Changing a minibinder against thioredoxin-dependent peroxiredoxin

Target sequence: MLEPGDKAPEFCLKGIDKKGKEGEFCLKDLIGGKKPLVLYFYPKDNTPGCTKEACDFRDNMNRITRLATVVGVSPDSVKSHQNFQKKHSLNFILLSDPDKEVLKAYGAWGEKKLYGKTREGVIRTTFIISPDGMIKKVWRNVKVKGHVDSVIEALKEI

Starting minibinder: DSEIARLMRQLSRLQERAIAKRARMGGHMPHEEEDQAFVARYVRRIRRAQQAGDDEATKRLIRELQARLRRVLAQ

The predicted pose of the binder on its target:
Amino acid sequence: MLEPGDKAPEFCLKGIDKKGKEGEFCLKDLIGGKKPLVLYFYPKDNTPGCTKEACDFRDNMNRITRLATVVGVSPDSVKSHQNFQKKHSLNFILLSDPDKEVLKAYGAWGEKKLYGKTREGVIRTTFIISPDGMIKKVWRNVKVKGHVDSVIEALKEI
Amino acid sequence: DSEIARLMRQLSRLQERAIAKRARMGGHMPHEEEDQAFVARYVRRIRRAQQAGDDEATKRLIRELQARLRRVLAQ
């Protein structure tokens, strides 16, 4: 399980930039801008919980943008991400991991006990990664309420 | 007991429906922490009642768990 002090696994994923333009985004390029990266993993576009999390990041971007780059990752397609970003006026990068390879590499895919049964799925997870590629903070099994504020406070401390 | 088996099948279907609804909600449900804890506790209680051979307690606990899951599905 990845912990603070570990090197963030490398990846390249298709996705969209903050303006909706398609591209390929690699970890090395996302951290090359001299600011930490907030990399968060969520289950599915245009669902109530995932929309609230994305909108919380959007609404707080004026507090975040000088501290970090924000990137969201889910198994949804690039087209789904384009629709999600446009519909909710999201203002950060969204990446597509349909094969779940990056989700698995970051431990954001796994078993959960749900209503007395075991299921696999996306585990809502957020990382802060420094420009040198090292993990500085990890939140696993994230509860959306209050989460973005916690991320902002952690960014001020690094 | 054939009644216990029937109740358990109905319970399993309610559990599956609740999991599916949670997925459609993006992994967020109203009162989720309380509901998940209730279900986990009742699954353990049902198991214990079955192991003790207490059929009436087993049926009662299954019905109570079913009722909670129906409320989860209704919200």

All structures and effects on binding described here are computed rather than measured, and they may be mistaken.

1. What happens when p.Ala18Ile and p.Met25Leu enter the binder's first helix? Prediction: affinity decreases. Met25 rests against target Pro48 and makes a backbone hydrogen bond with target Gly49, whereas Leu25 holds no lasting contact. Ile18 meets target Tyr115 as alanine does, but binder Arg22 and Leu69 leave that ring while Met29 arrives. Losing the grip at position 25 may be the cost, though either change could contribute. The starting sequence remains the working design.

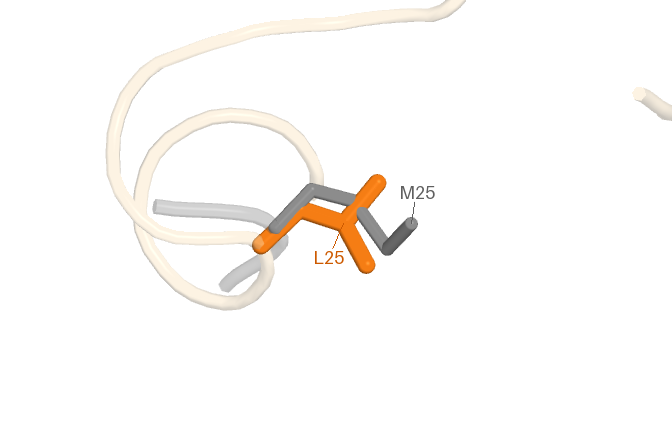
Close-up of p.Met25Leu with the old binder laid onto the new pose; old side chains are gray, new ones orange and target residues blue, though none is near enough to draw here. Throughout, dashed lines are the polar contacts of just the one model drawn; the description keeps to bonds found in a majority of the models.

2. How does p.Gln15Ser, in the first helix, affect the binder? Prediction: affinity is essentially unchanged. Like glutamine, serine hydrogen-bonds to the backbone of target Tyr115 and lies against target Lys117, and it also touches Tyr115 more closely. Its hydroxyl appears to be an adequate substitute for the amide. The working design keeps Gln15.

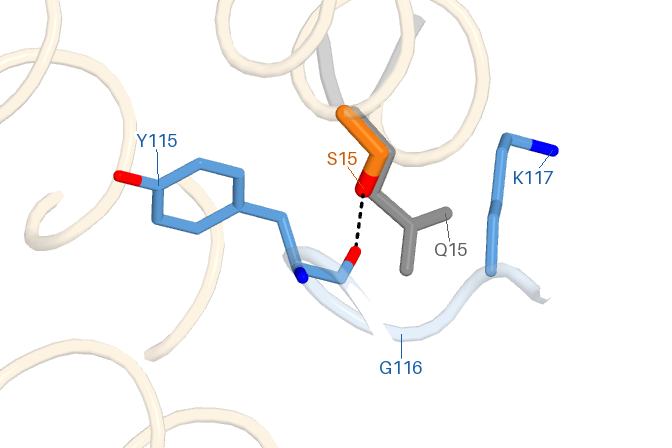
The p.Gln15Ser change beside target Tyr115, Gly116 and Lys117.

3. What follows from placing two glutamines in the first helix, p.Glu16Gln and p.Ile19Gln? Prediction: the design binds more weakly. Glu16 forms salt bridges with target Lys117 and Arg119, while neutral Gln16 only grazes Lys117. Ile19 nestles against target Leu114, Lys117 and Arg119. Gln19 keeps some of that contact and hydrogen-bonds to the backbone of Leu114 and Lys117, and the backbone of binder Gly26 gains a bond to target Thr47. These additions apparently cannot repay the lost charge and nonpolar surface. Neither change is kept.

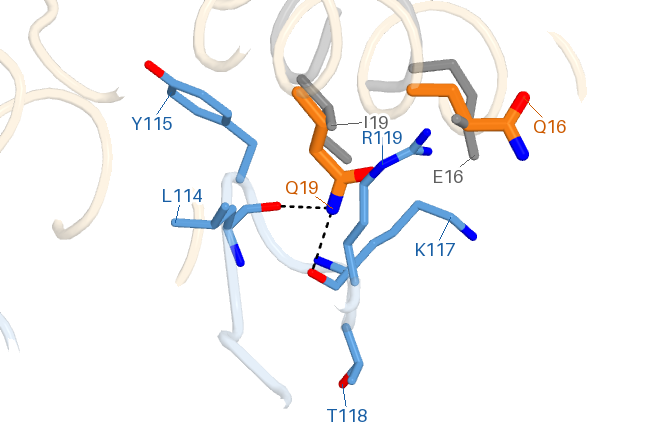
The p.Ile19Gln and p.Glu16Gln changes with target Leu114, Tyr115, Lys117 and Arg119.

4. What does p.Glu16Leu do on its own? Prediction: the change is unfavorable. Leucine cannot form glutamate's salt bridges and only brushes target Lys117 and Arg119. With no other change involved, this is good evidence that these positive side chains prefer an acidic partner. Glu16 stays.

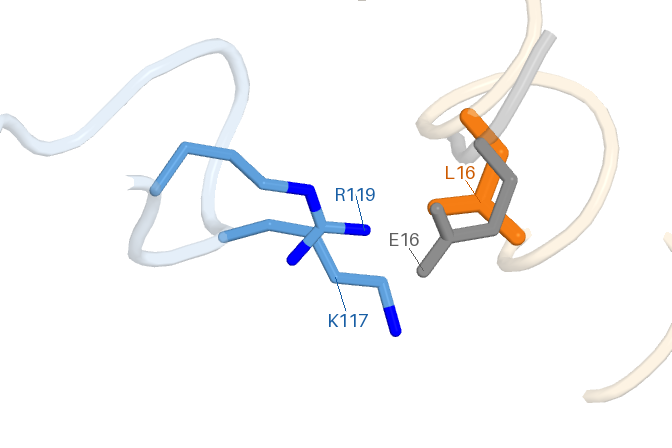
The p.Glu16Leu change facing target Lys117 and Arg119.

5. How does the binder fare with p.Gln15Leu in the first helix and p.Gly26Asn in the following loop? Prediction: it comes out far behind. The model finds no reliable placement, so the new contacts are unknown. Leucine cannot supply Gln15's hydrogen bond to the backbone of target Tyr115, and asparagine may crowd the spot where Gly26's backbone bonds to target Arg124. Either could be responsible, and both are dropped.

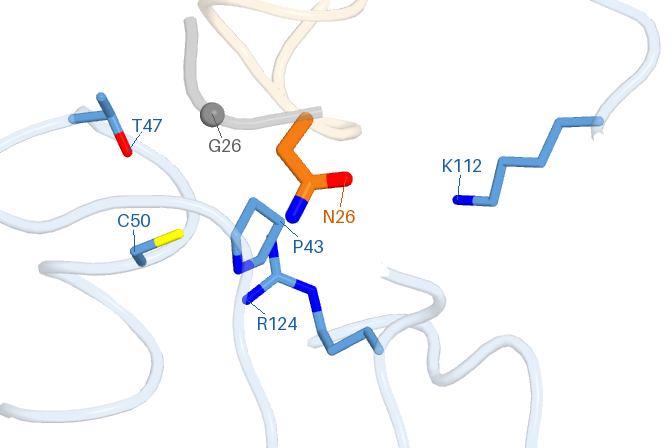
The p.Gly26Asn variant laid onto the earlier design's pose, near target Thr47, Cys50 and Arg124.

6. What is the combined effect of p.Arg22Ser in the first helix, p.Met29Arg in the loop and p.Val43Tyr in the second helix? Prediction: affinity decreases sharply. Arg22 covers target Leu114 and Tyr115, albeit near the like charge of target Lys112; little Ser22 scarcely reaches Tyr115. Arg29 and binder Glu32 gain hydrogen bonds to Tyr115, binder Ile19 now touches it, and Tyr43 settles against target Gly116. The gains do not explain the decline, which may partly reflect lost bulk at position 22. The working design is unchanged.

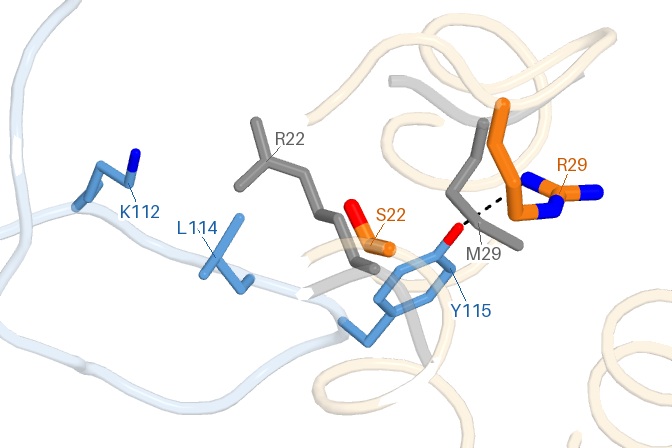
The p.Arg22Ser and p.Met29Arg changes around target Lys112, Leu114 and Tyr115.

7. What comes of p.Ile19Met, p.Asp35Glu and p.Leu69Glu, one in each helix? Prediction: the design binds much more weakly. No trustworthy complex emerges. In the working design, Ile19 fits against target Leu114, Lys117 and Arg119, Asp35 skims target Tyr115, and Leu69 supports that ring. Putting a charge in place of nonpolar Leu69 could disturb both the interface and the helix bundle, but its share cannot be separated. All three are discarded.

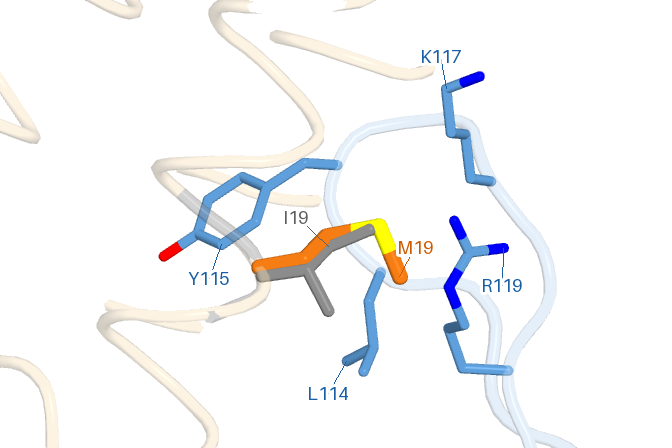
The p.Ile19Met variant laid onto the earlier design's pose, with target Leu114, Tyr115, Lys117 and Arg119.

8. How do p.Arg22His in the first helix and p.Glu33Asp in the second affect binding? Prediction: affinity increases. Histidine preserves arginine's contacts with target Leu114 and Tyr115, which serine largely gives up in design 6, and being mostly neutral it probably eases repulsion from target Lys112. Glu33 has no stable partner, whereas Asp33 forms a salt bridge with target Lys143. Both changes suit a positive surface, so the credit cannot be assigned to one. This becomes the working design.

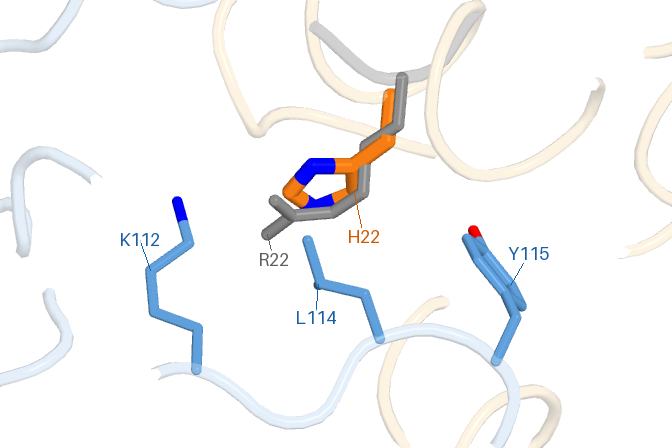
The p.Arg22His change next to target Lys112, Leu114 and Tyr115.

9. What does p.Arg24Pro do near the end of the first helix? Prediction: it is strongly unfavorable. Arg24 only skims target Thr47 and Pro48. Pro24 sits against Thr47, and binder His28 gains contact with Pro48, but binder Met25 loses its backbone bond to target Gly49 and His22 leaves target Leu114. Proline lacks the amide hydrogen that a helix needs, so it probably distorts this turn and displaces its neighbors. Arg24 is retained.

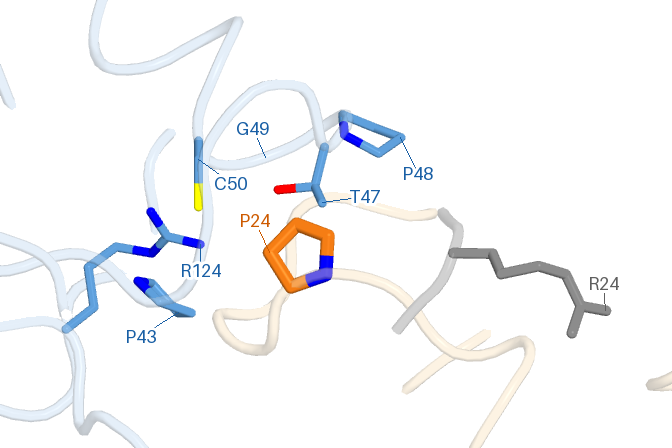
The p.Arg24Pro change, with the old binder laid onto the new pose, near target Thr47, Pro48, Gly49 and Arg124.

10. What is the effect of p.His28Asn in the binder's loop? Prediction: the design binds more tightly. Both histidine and asparagine lie against target Gly49, so the contacts do not explain the gain. A smaller polar side chain may simply fit more easily beside this target helix. Asn28 joins the working design.

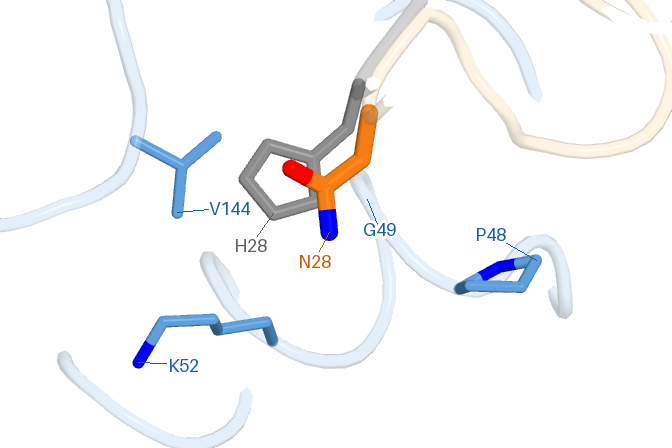
The p.His28Asn change near target Pro48, Gly49, Lys52 and Val144.

11. How does a design with p.Gln15Asn in the first helix and p.Gln36Lys in the second compare? Prediction: it falls far behind. Both glutamines hydrogen-bond to the backbone of target Tyr115, and neither replacement does. Asn15 keeps only its contact with target Lys117, while Lys36 touches Tyr115 but lets go of target Leu114. Since serine works at position 15, bond geometry probably matters more than length there; Lys36 also brings positive charge toward a lysine-rich stretch. Both glutamines stay.

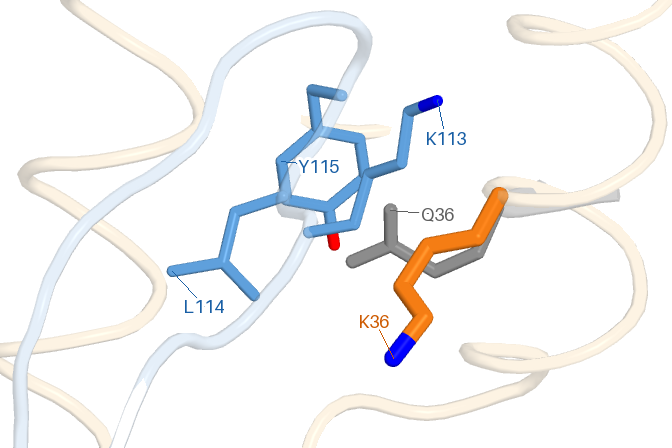
The p.Gln36Lys change beside target Lys113, Leu114 and Tyr115.

12. What results from p.Met25Tyr in the first helix and p.Val72Ile in the third? Prediction: affinity holds about level. Tyr25 preserves methionine's contact with target Pro48 and the backbone bond to target Gly49, unlike leucine in design 1. Ile72 meets target Tyr115 as valine does, and binder Asn28 shifts from Gly49 to target Val144. Both sites seem to accept a larger side chain without profiting from it. Neither change is carried forward.

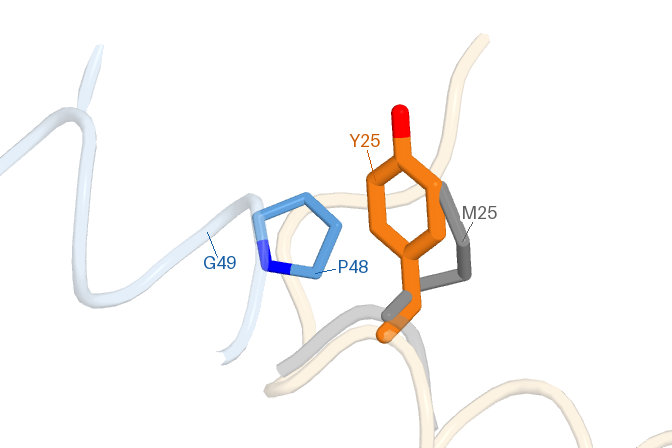
The p.Met25Tyr change against target Pro48 and Gly49.

13. What happens with p.Glu16Phe in the first helix and p.Gly26Ala in the loop? Prediction: affinity decreases greatly. Phe16 leans on target Lys117 but forfeits the salt bridges to it and to target Arg119. Ala26 keeps the backbone bond to target Arg124 and adds contact with target Gly49. Elsewhere, binder Ser12 loses its hydrogen bond to Lys117 and His22 parts from target Tyr115. The missing acid fits design 4, though alanine may add to the penalty. The working design stands.

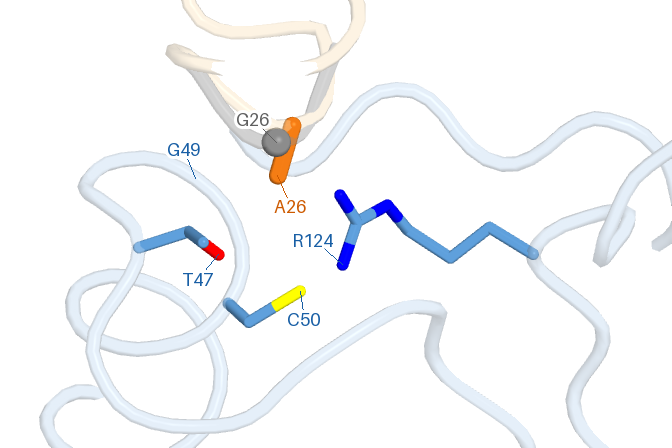
The p.Gly26Ala change among target Thr47, Gly49, Cys50 and Arg124.

14. How does the binder respond to p.Glu16Asp in the first helix with p.Val72Ile in the third? Prediction: it binds about as tightly as before. Aspartate gives up glutamate's snug contact with target Lys117 but keeps the salt bridges to Lys117 and Arg119. Binder Ser12 gains a backbone hydrogen bond with Lys117, and Ile72 again meets target Tyr115. Charge thus seems more important than length at position 16. The working design keeps Glu16 and Val72.

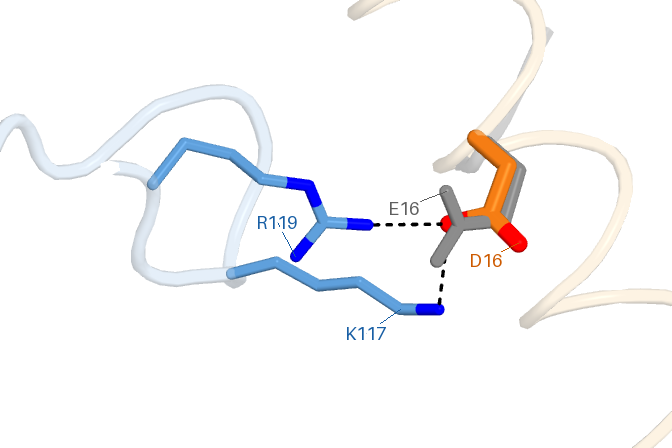
The p.Glu16Asp change facing target Lys117 and Arg119.

15. What do p.Gly26His and p.Asn28Tyr in the loop do together with p.Gln36Ile in the second helix? Prediction: the combination is highly unfavorable. The binder cannot be positioned with any certainty. Rings replace small residues where the working design approaches target Arg124 and Gly49, and isoleucine cannot make Gln36's hydrogen bond to the backbone of target Tyr115. Crowding and the lost bond are both plausible causes. None of these changes is kept.

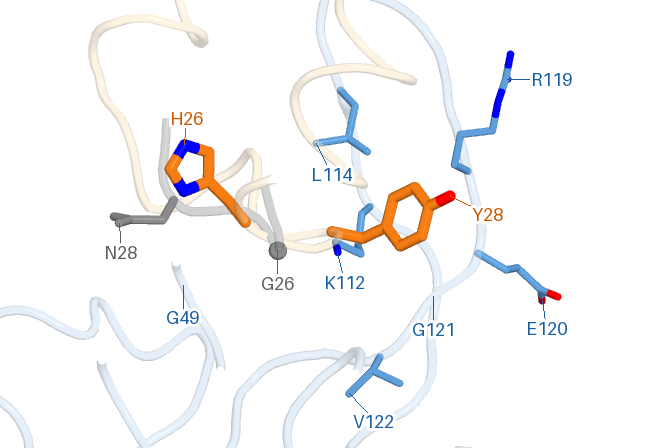
The p.Gly26His and p.Asn28Tyr variant laid onto the earlier design's pose, with target Gly49, Lys112, Leu114 and Arg119.

16. Where do p.Glu16Pro and p.Ile19Tyr, both in the first helix, leave the design? Prediction: it comes out far behind. Its modelled placement is too uncertain to show contacts. Proline removes the acid that pairs with target Lys117 and Arg119 and may kink the helix, while tyrosine may be too large for isoleucine's place beside target Leu114. Glu16 and Ile19 remain.

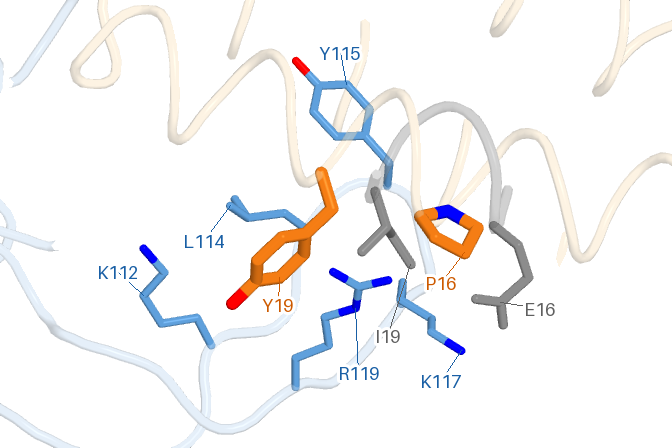
The p.Ile19Tyr and p.Glu16Pro variant laid onto the earlier design's pose, near target Leu114, Tyr115, Lys117 and Arg119.

17. What is the outcome of p.Lys21Leu in the first helix, p.Pro30Lys in the loop and p.Tyr42His in the second helix? Prediction: affinity increases. None of these positions keeps steady contact with the target before or after, and binder Asn28 loses its contact with target Gly49, so the interface offers no clear explanation. The changes may act through the binder's own shape or stability. All three enter the working design.

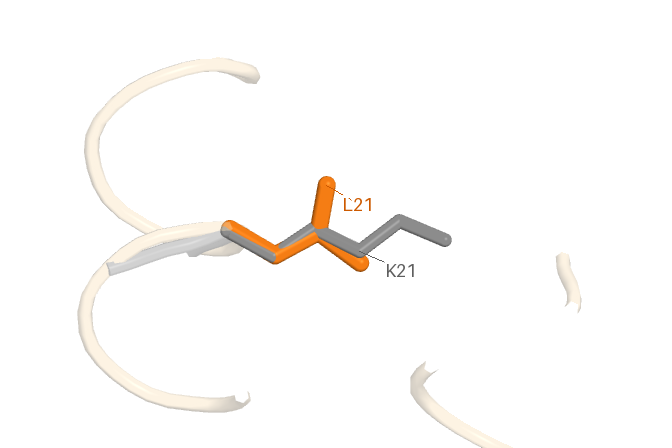
The p.Lys21Leu change, with no target residue near enough to draw.

18. What does lengthening a loop side chain with p.Asn28Gln do? Prediction: the design binds more weakly. Asn28 now rests against target Pro48, whereas Gln28 reaches target Val144 instead. The amide is the same, so length is the likely cause, in keeping with asparagine's advantage over the larger histidine. Asn28 stays.

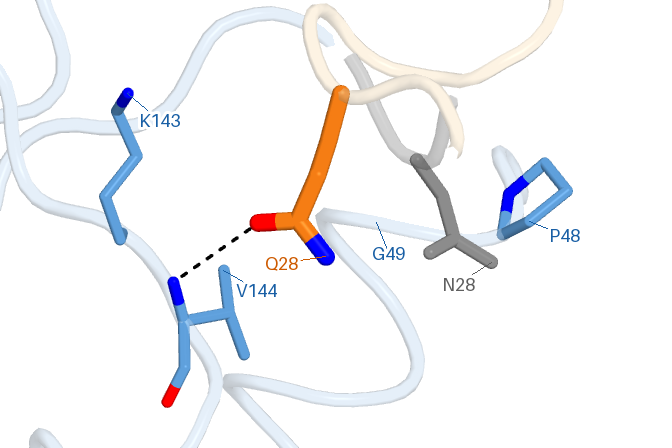
The p.Asn28Gln change near target Pro48, Gly49, Lys143 and Val144.

The best design overall is design 17, which carries p.Lys21Leu, p.Arg22His, p.His28Asn, p.Pro30Lys, p.Glu33Asp and p.Tyr42His. It is predicted to bind much more tightly than the starting minibinder, with a confidently modelled interface.

Its sequence: DSEIARLMRQLSRLQERAIALHARMGGNMKHEDEDQAFVARHVRRIRRAQQAGDDEATKRLIRELQARLRRVLAQ

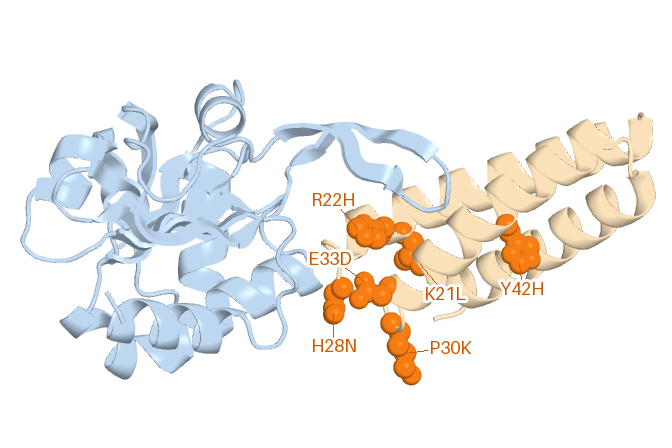
The whole final complex, with the target pale blue, the binder pale orange and side chains that differ from the start as orange spheres.

The predictions favor a binder that surrounds target Tyr115 and its neighbor Leu114. Binder Ala18, Ile19, His22, Val39, Leu69 and Val72 supply the close-fitting, largely nonpolar surface, while Gln15 and Gln36 hydrogen-bond to the Tyr115 backbone. Serine can serve at position 15 and isoleucine at 72. The target's positive side chains call for an acid, glutamate or aspartate, at binder position 16 opposite Lys117 and Arg119, assisted by a hydrogen bond from Ser12. Aspartate at 33 opposite target Lys143 and histidine at 22 near target Lys112 are favored as a pair.

Around target Pro48, Gly49 and Arg124, the predictions favor methionine or tyrosine at binder position 25, glycine at 26 and compact asparagine at 28. They argue most directly against losing the charge at 16, putting proline at 24 and enlarging the side chain at 28. Replacing Ile19 or Gly26, charging position 69 and giving up the bonds to the Tyr115 backbone also look risky, though that evidence comes only from combined changes.